Minibinder design against a winged helix-turn-helix regulator from Weissella koreensis

The site posed a problem of mixed chemistry. On a largely helical surface, aromatic and aliphatic side chains lay among lysines, arginines and acidic residues, so a binder had to cover nonpolar groups while accommodating charges of both signs. The target was a winged helix-turn-helix transcriptional regulator from Weissella koreensis, possibly a single domain of it, and the binder was a three-helix design of 66 residues. All structures and binding outcomes here were computed, with no measurement behind them.

Target sequence: MMLNDIGGKIKAASLLTDREFTRRVENKKLSATQLRFLKFIVLNRDNNLTTKQIERASLQGHATVSGVLRRLIRDGYTIESVNIHDRREKFIEPTEKGIQLVVANDKYLEIIDTMMLKDVSEDELDLLNRILDKIVTNLSSQI

Starting binder sequence: DDDDEEELRRLLRAASSIRDPEQRAAAEANILFFFPFSSRMSERAQKLMQRAFSAVMRALDELERR

Each candidate carried one replacement in the binder and was compared with the current lead, which at first was the starting design.

Candidate 1. For the Phe37Trp variant, predicted binding to the target deteriorated. Binder Phe37, in helix 2, had rested against target Arg36. Tryptophan lay against target Leu43 instead and made a backbone hydrogen bond to target Lys39. Binder Ser39 gained hydrogen bonds to target Asp106, but binder Pro36 lost its bond to Lys39 and its contact with Leu43, and binder Ile18 left target Ser140. The larger ring seemed to have shifted the pose at a net cost.

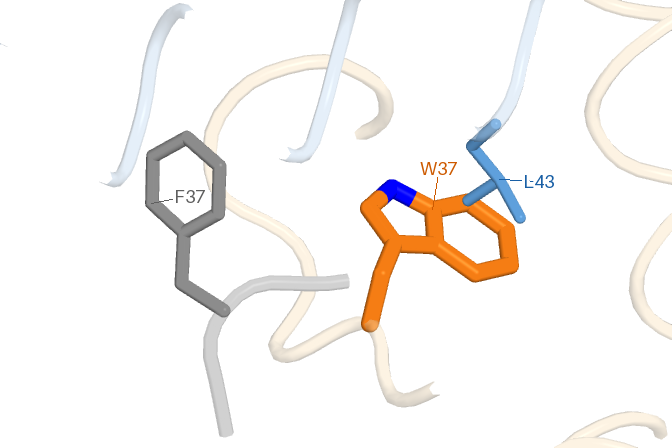
Phe37Trp near target Leu43, with the old binder laid onto the new pose, the old side chain in gray, the new one in orange and the target in blue. Dashes in these pictures mark polar contacts in a single prediction; the text goes by what most predictions agree on, which may be fewer bonds.

Candidate 2. Computed affinity following Phe37Gln turned out lower. Glutamine stayed against target Arg36 and added a hydrogen bond to its backbone. That bond probably did not repay the loss of the phenyl ring, whose flat, nonpolar face is well suited to lying along an arginine side chain.

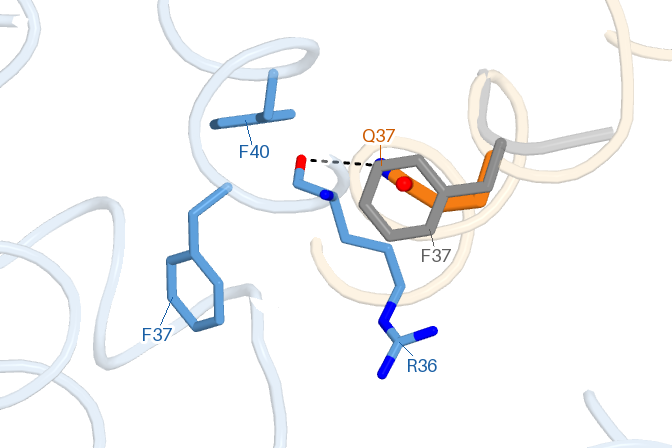
Phe37Gln with target Arg36, Phe37 and Phe40.

Candidate 3. Against the current lead, the Gln23Lys variant won on predicted affinity. Binder Gln23, in helix 2, had hydrogen-bonded to the backbone of target Gln142 and touched Ile143, at the end of the target chain. Lysine gave up both and lay along target Ser141 and Gln142, while binder Arg40 lost its salt bridge to target Glu110. These contacts did not readily explain the gain, although a long, flexible side chain may have suited the target's tail. Gln23Lys was carried forward.

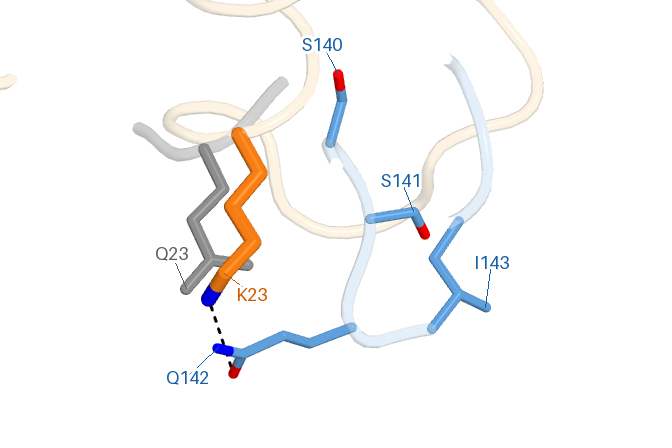
Gln23Lys with target Ser140, Ser141, Gln142 and Ile143.

Candidate 4. Relative to the current lead, Met49Ile gave an about equivalent binder in the predictions. Methionine and isoleucine at this helix 3 position both met target Leu43. Elsewhere, binder Leu11 gained contact with target Asp133 and binder Phe37 lost contact with target Phe21. Either hydrophobic side chain apparently covered the leucine adequately, and the lead kept Met49.

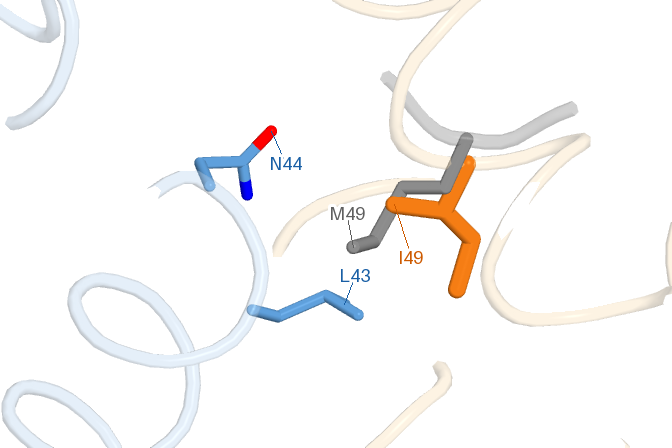
Met49Ile with target Leu43 and Asn44.

Candidate 5. With Glu64Asp, modelled binding weakened. Binder Glu64, near the end of helix 3, had formed salt bridges with target Lys52 and Arg56, whereas aspartate held only Arg56. Binder Leu11 and Phe37 changed contacts as in the previous candidate, where the net effect had been neutral. The likelier cause was therefore reach: aspartate has the same charge but is one methylene shorter.

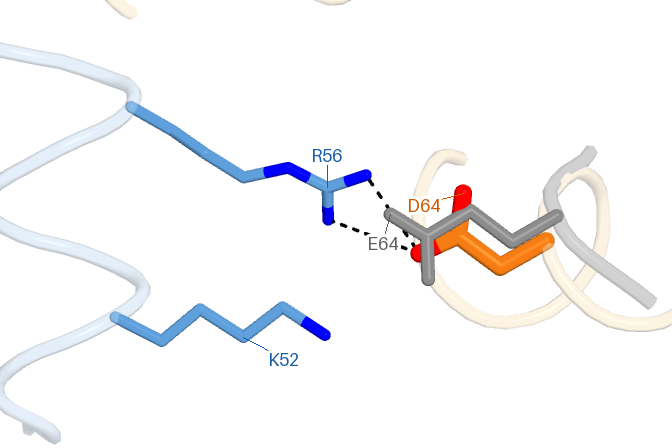
Glu64Asp with target Lys52 and Arg56.

Candidate 6. Predicted affinity after Phe33Gln came out far lower. Binder Phe33, in helix 2, had nestled among target Arg36, Phe37, Phe40, Ala57 and Ser58. With glutamine, the complex could not be modelled reliably, so no new contacts could be assigned. A flexible polar amide was presumably a poor substitute for a ring in this largely nonpolar pocket.

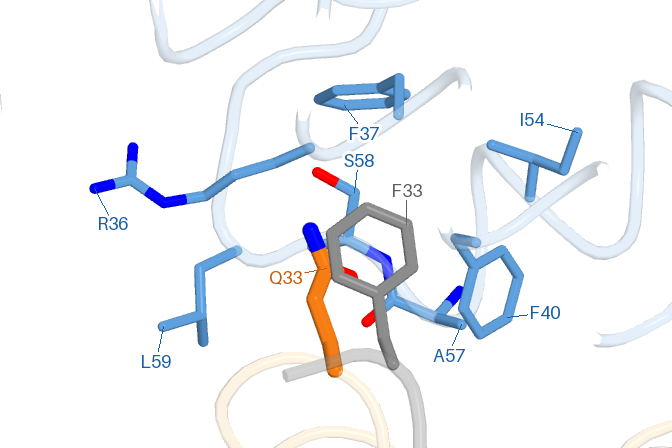
Phe33Gln with target residues including Arg36, Phe37, Phe40, Ala57 and Ser58.

Candidate 7. The Gln50Arg variant beat the current lead on computed affinity. Binder Gln50, in helix 3, had hydrogen-bonded to the backbone of target Leu43 and made a backbone hydrogen bond with target Asn47. Arginine preserved both and also lay against Asn47. In addition, binder Arg40 settled against target Glu110 and recovered that salt bridge. The longer side chain plausibly added contact surface while still donating a hydrogen bond, though the change at Arg40 may have shared the credit. Gln50Arg joined Gln23Lys in the lead.

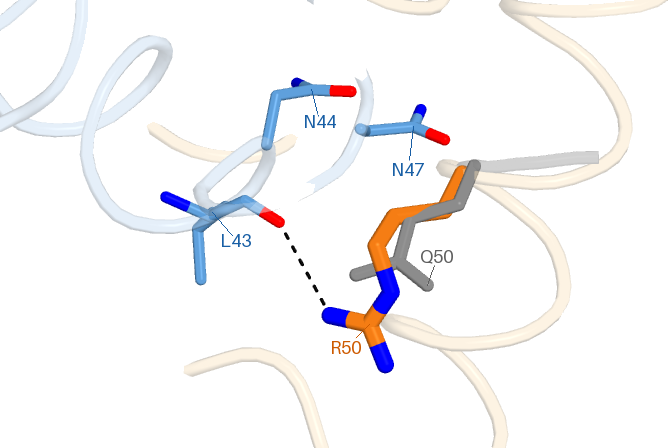
Gln50Arg with target Leu43, Asn44 and Asn47.

Candidate 8. Compared with the current lead, Met57Glu made a much poorer predicted binder. Binder Met57, in helix 3, had lain across target Gln53 and Arg56. Glutamate still touched Gln53 and formed a salt bridge with Arg56, and binder Asn30 gained a hydrogen bond to that arginine's backbone. However, binder Ser39, Met41 and Ser54 lost their links to target Lys39, Leu43 and Asn47, respectively. Binder Asp61 and Glu64 already paired with Arg56, so another acid may have crowded like charges together while removing useful nonpolar cover.

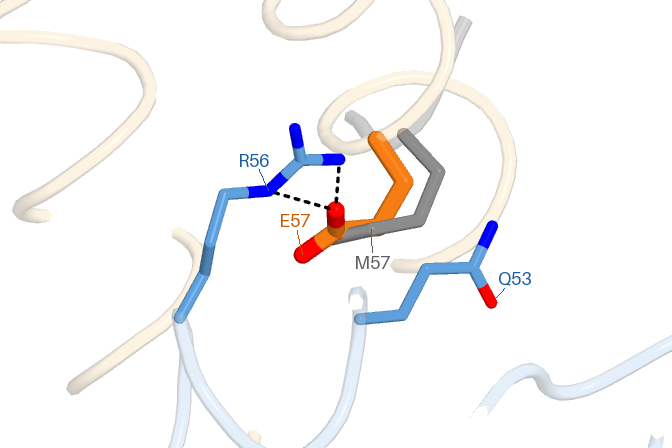
Met57Glu with target Gln53 and Arg56.

Candidate 9. For the Leu60Tyr variant, expected binding deteriorated sharply. Leucine and tyrosine at this helix 3 position both leaned on target Arg56, and the differences appeared further away. Binder Phe34 left target Leu59 and binder Pro36 lost its hold on target Lys39, while binder Phe37 picked up target Leu43. The bulkier ring may have nudged helix 2 out of its seat.

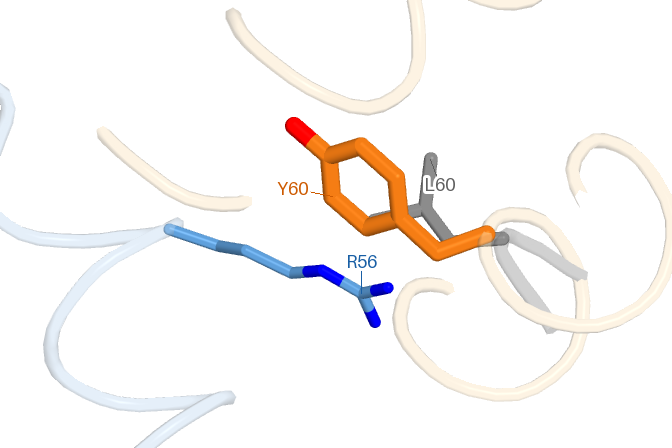
Leu60Tyr with target Arg56.

Candidate 10. Modelled affinity following Leu32Val turned out far lower. Both side chains, in helix 2, only grazed target Phe40, so direct contact did not account for the drop. Binder Asn30 lost its hydrogen bond to the backbone of target Ala57, binder Phe34 left target Ser58, and binder Arg50 lost its backbone bond with target Asn47. Binder Phe37 gained contact with target Ala32. Valine is shorter and less favorable in helices, and it may have unsettled the binder's own structure.

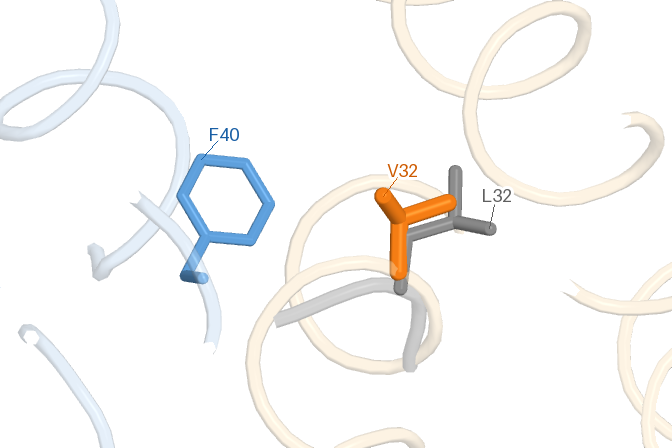
Leu32Val near target Phe40, with the old binder laid onto the new pose.

Candidate 11. Against the current lead, the Arg40His variant lost heavily on predicted affinity. From the loop between helices 2 and 3, binder Arg40 had formed salt bridges with target Asp106 and Glu110. Histidine, shorter and mostly uncharged, found no lasting partner. Binder Asn30 and Pro36 also lost their links to target Ala57 and Lys39. New contacts from binder Phe37 to target Lys39 and Leu43, and from binder Ser39 to Asp106, did not compensate. The acidic patch appeared to call for a long, positively charged side chain.

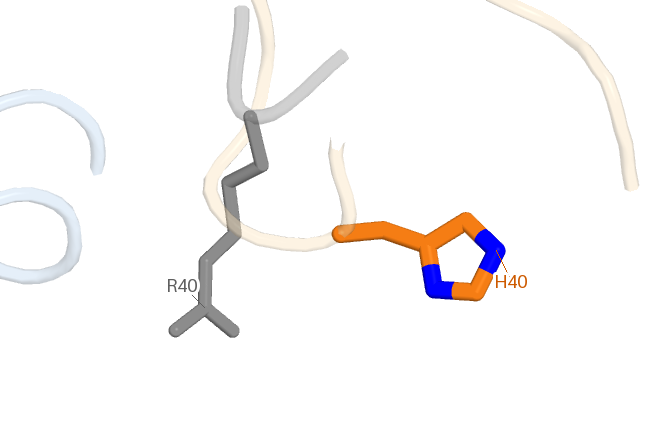
Arg40His, with the old binder laid onto the new pose and no target residue near enough to be drawn.

Candidate 12. Relative to the current lead, Pro36Gln produced a far poorer binder by computation. Binder Pro36, in helix 2, had touched target Lys39 and Leu43 and made a backbone hydrogen bond to Lys39. Glutamine retained all this, reached target Phe40 and hydrogen-bonded to the backbone of target Arg36. Yet binder Ser39 lost its backbone bond to Lys39, and binder Arg50 traded its hydrogen bond to Leu43 for simple contact. The extra contacts were thus no guide to the outcome. Proline's rigid ring may have shaped the backbone leading into the loop.

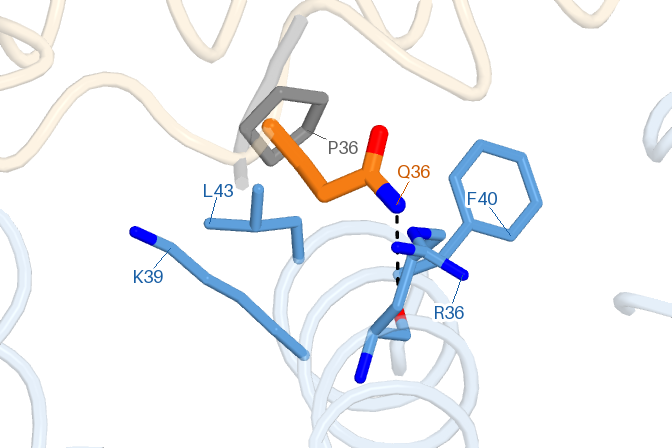
Pro36Gln with target Arg36, Lys39, Phe40 and Leu43.

Candidate 13. With Phe33His, predicted binding fell steeply. The binder's phenylalanine had filled the pocket lined by target Arg36, Phe37, Phe40, Ala57 and Ser58, and histidine, like glutamine before it, yielded no trustworthy model of the complex. Since histidine is also aromatic, a ring alone seemed insufficient. The pocket probably needed the size and nonpolar character of phenylalanine.

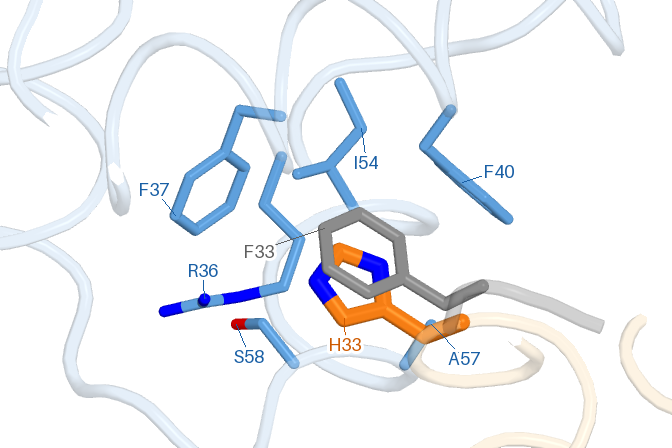
Phe33His with target residues including Arg36, Phe37, Phe40, Ala57 and Ser58.

Candidate 14. Computed affinity after Phe37Ile was lower. In this lead, binder Phe37 touched target Phe21 as well as Arg36, and isoleucine kept only the arginine. A larger aromatic, a polar and now a branched aliphatic side chain had all fallen short, which suggested that the phenyl ring's particular size and shape mattered here.

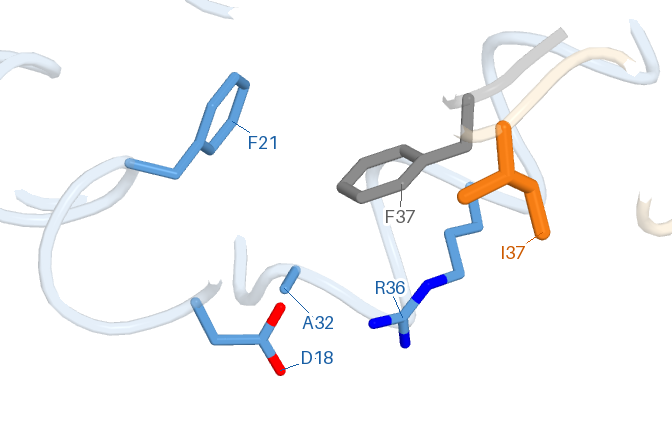
Phe37Ile with target Asp18, Phe21, Ala32 and Arg36.

Candidate 15. The Gln46Ser variant roughly tied with the current lead on predicted affinity. Binder Gln46, in helix 3, had rested on target Leu43, which serine scarcely reached. Binder Arg40 also lost its close packing with target Glu110 but kept the salt bridge. Gln46 probably contributed little, perhaps because binder Pro36, Met41 and Met49 also covered Leu43. The lead was unchanged.

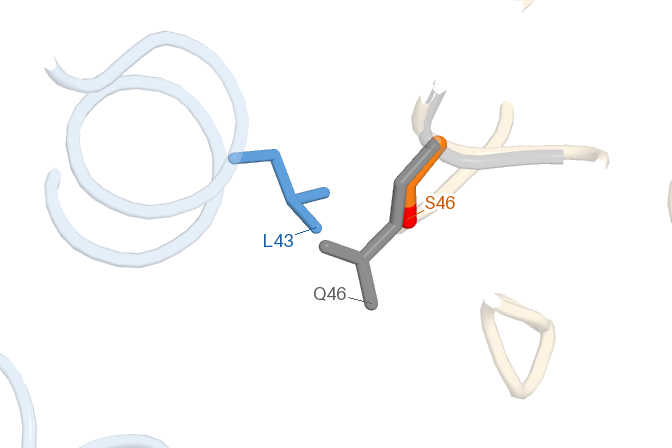
Gln46Ser with target Leu43.

Candidate 16. Relative to the current lead, Arg10Glu made a poorer binder in the models. Binder Arg10, in helix 1, had formed a salt bridge with target Asp133, while glutamate made no persistent contact. Binder Arg40 again loosened against target Glu110, a change tolerated in the previous candidate. The charge reversal was the likelier cause, since it removed an attraction and put an acid near an acid.

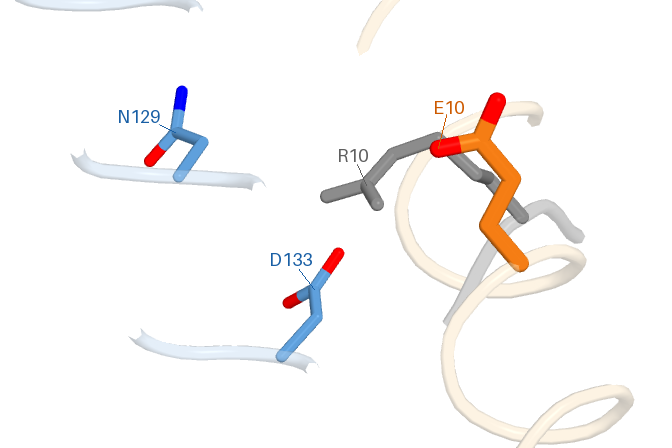
Arg10Glu with target Asn129 and Asp133.

The best design overall was Gln23Lys+Gln50Arg. It was predicted to bind far better than the starting design, and its interface was modelled with confidence.

Final binder sequence: DDDDEEELRRLLRAASSIRDPEKRAAAEANILFFFPFSSRMSERAQKLMRRAFSAVMRALDELERR

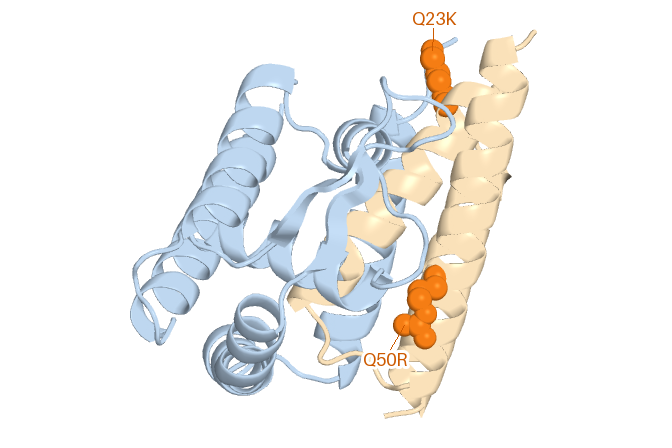
The whole final complex, with the target in pale blue, the binder in pale orange and the side chains changed by Gln23Lys+Gln50Arg as orange spheres.

For this target, the predictions favored a nonpolar center ringed by well-matched charges. At the center, they favored binder Phe33 in the pocket around target Phe37 and Phe40, and binder Phe37 against target Phe21 and Arg36. Binder Met57 and Leu60 supplied nonpolar cover for target Arg56, while Leu32 and Pro36 were best retained, possibly for the binder's shape. Around the edge, the models preferred binder Arg40 facing target Asp106 and Glu110, Arg10 facing target Asp133, and Glu64 reaching target Lys52 and Arg56. The gains came from long basic side chains, binder Lys23 by the target's tail and Arg50 by target Asn47. Binder position 46 tolerated serine and position 49 isoleucine.

The predictions argued against polar residues at binder positions 33, 36, 37 and 57, larger rings at 37 and 60, valine at 32, and shortening or reversing the charged side chains that formed salt bridges. A new hydrogen bond or salt bridge did not rescue predicted affinity when it came at the expense of a well-fitted nonpolar side chain.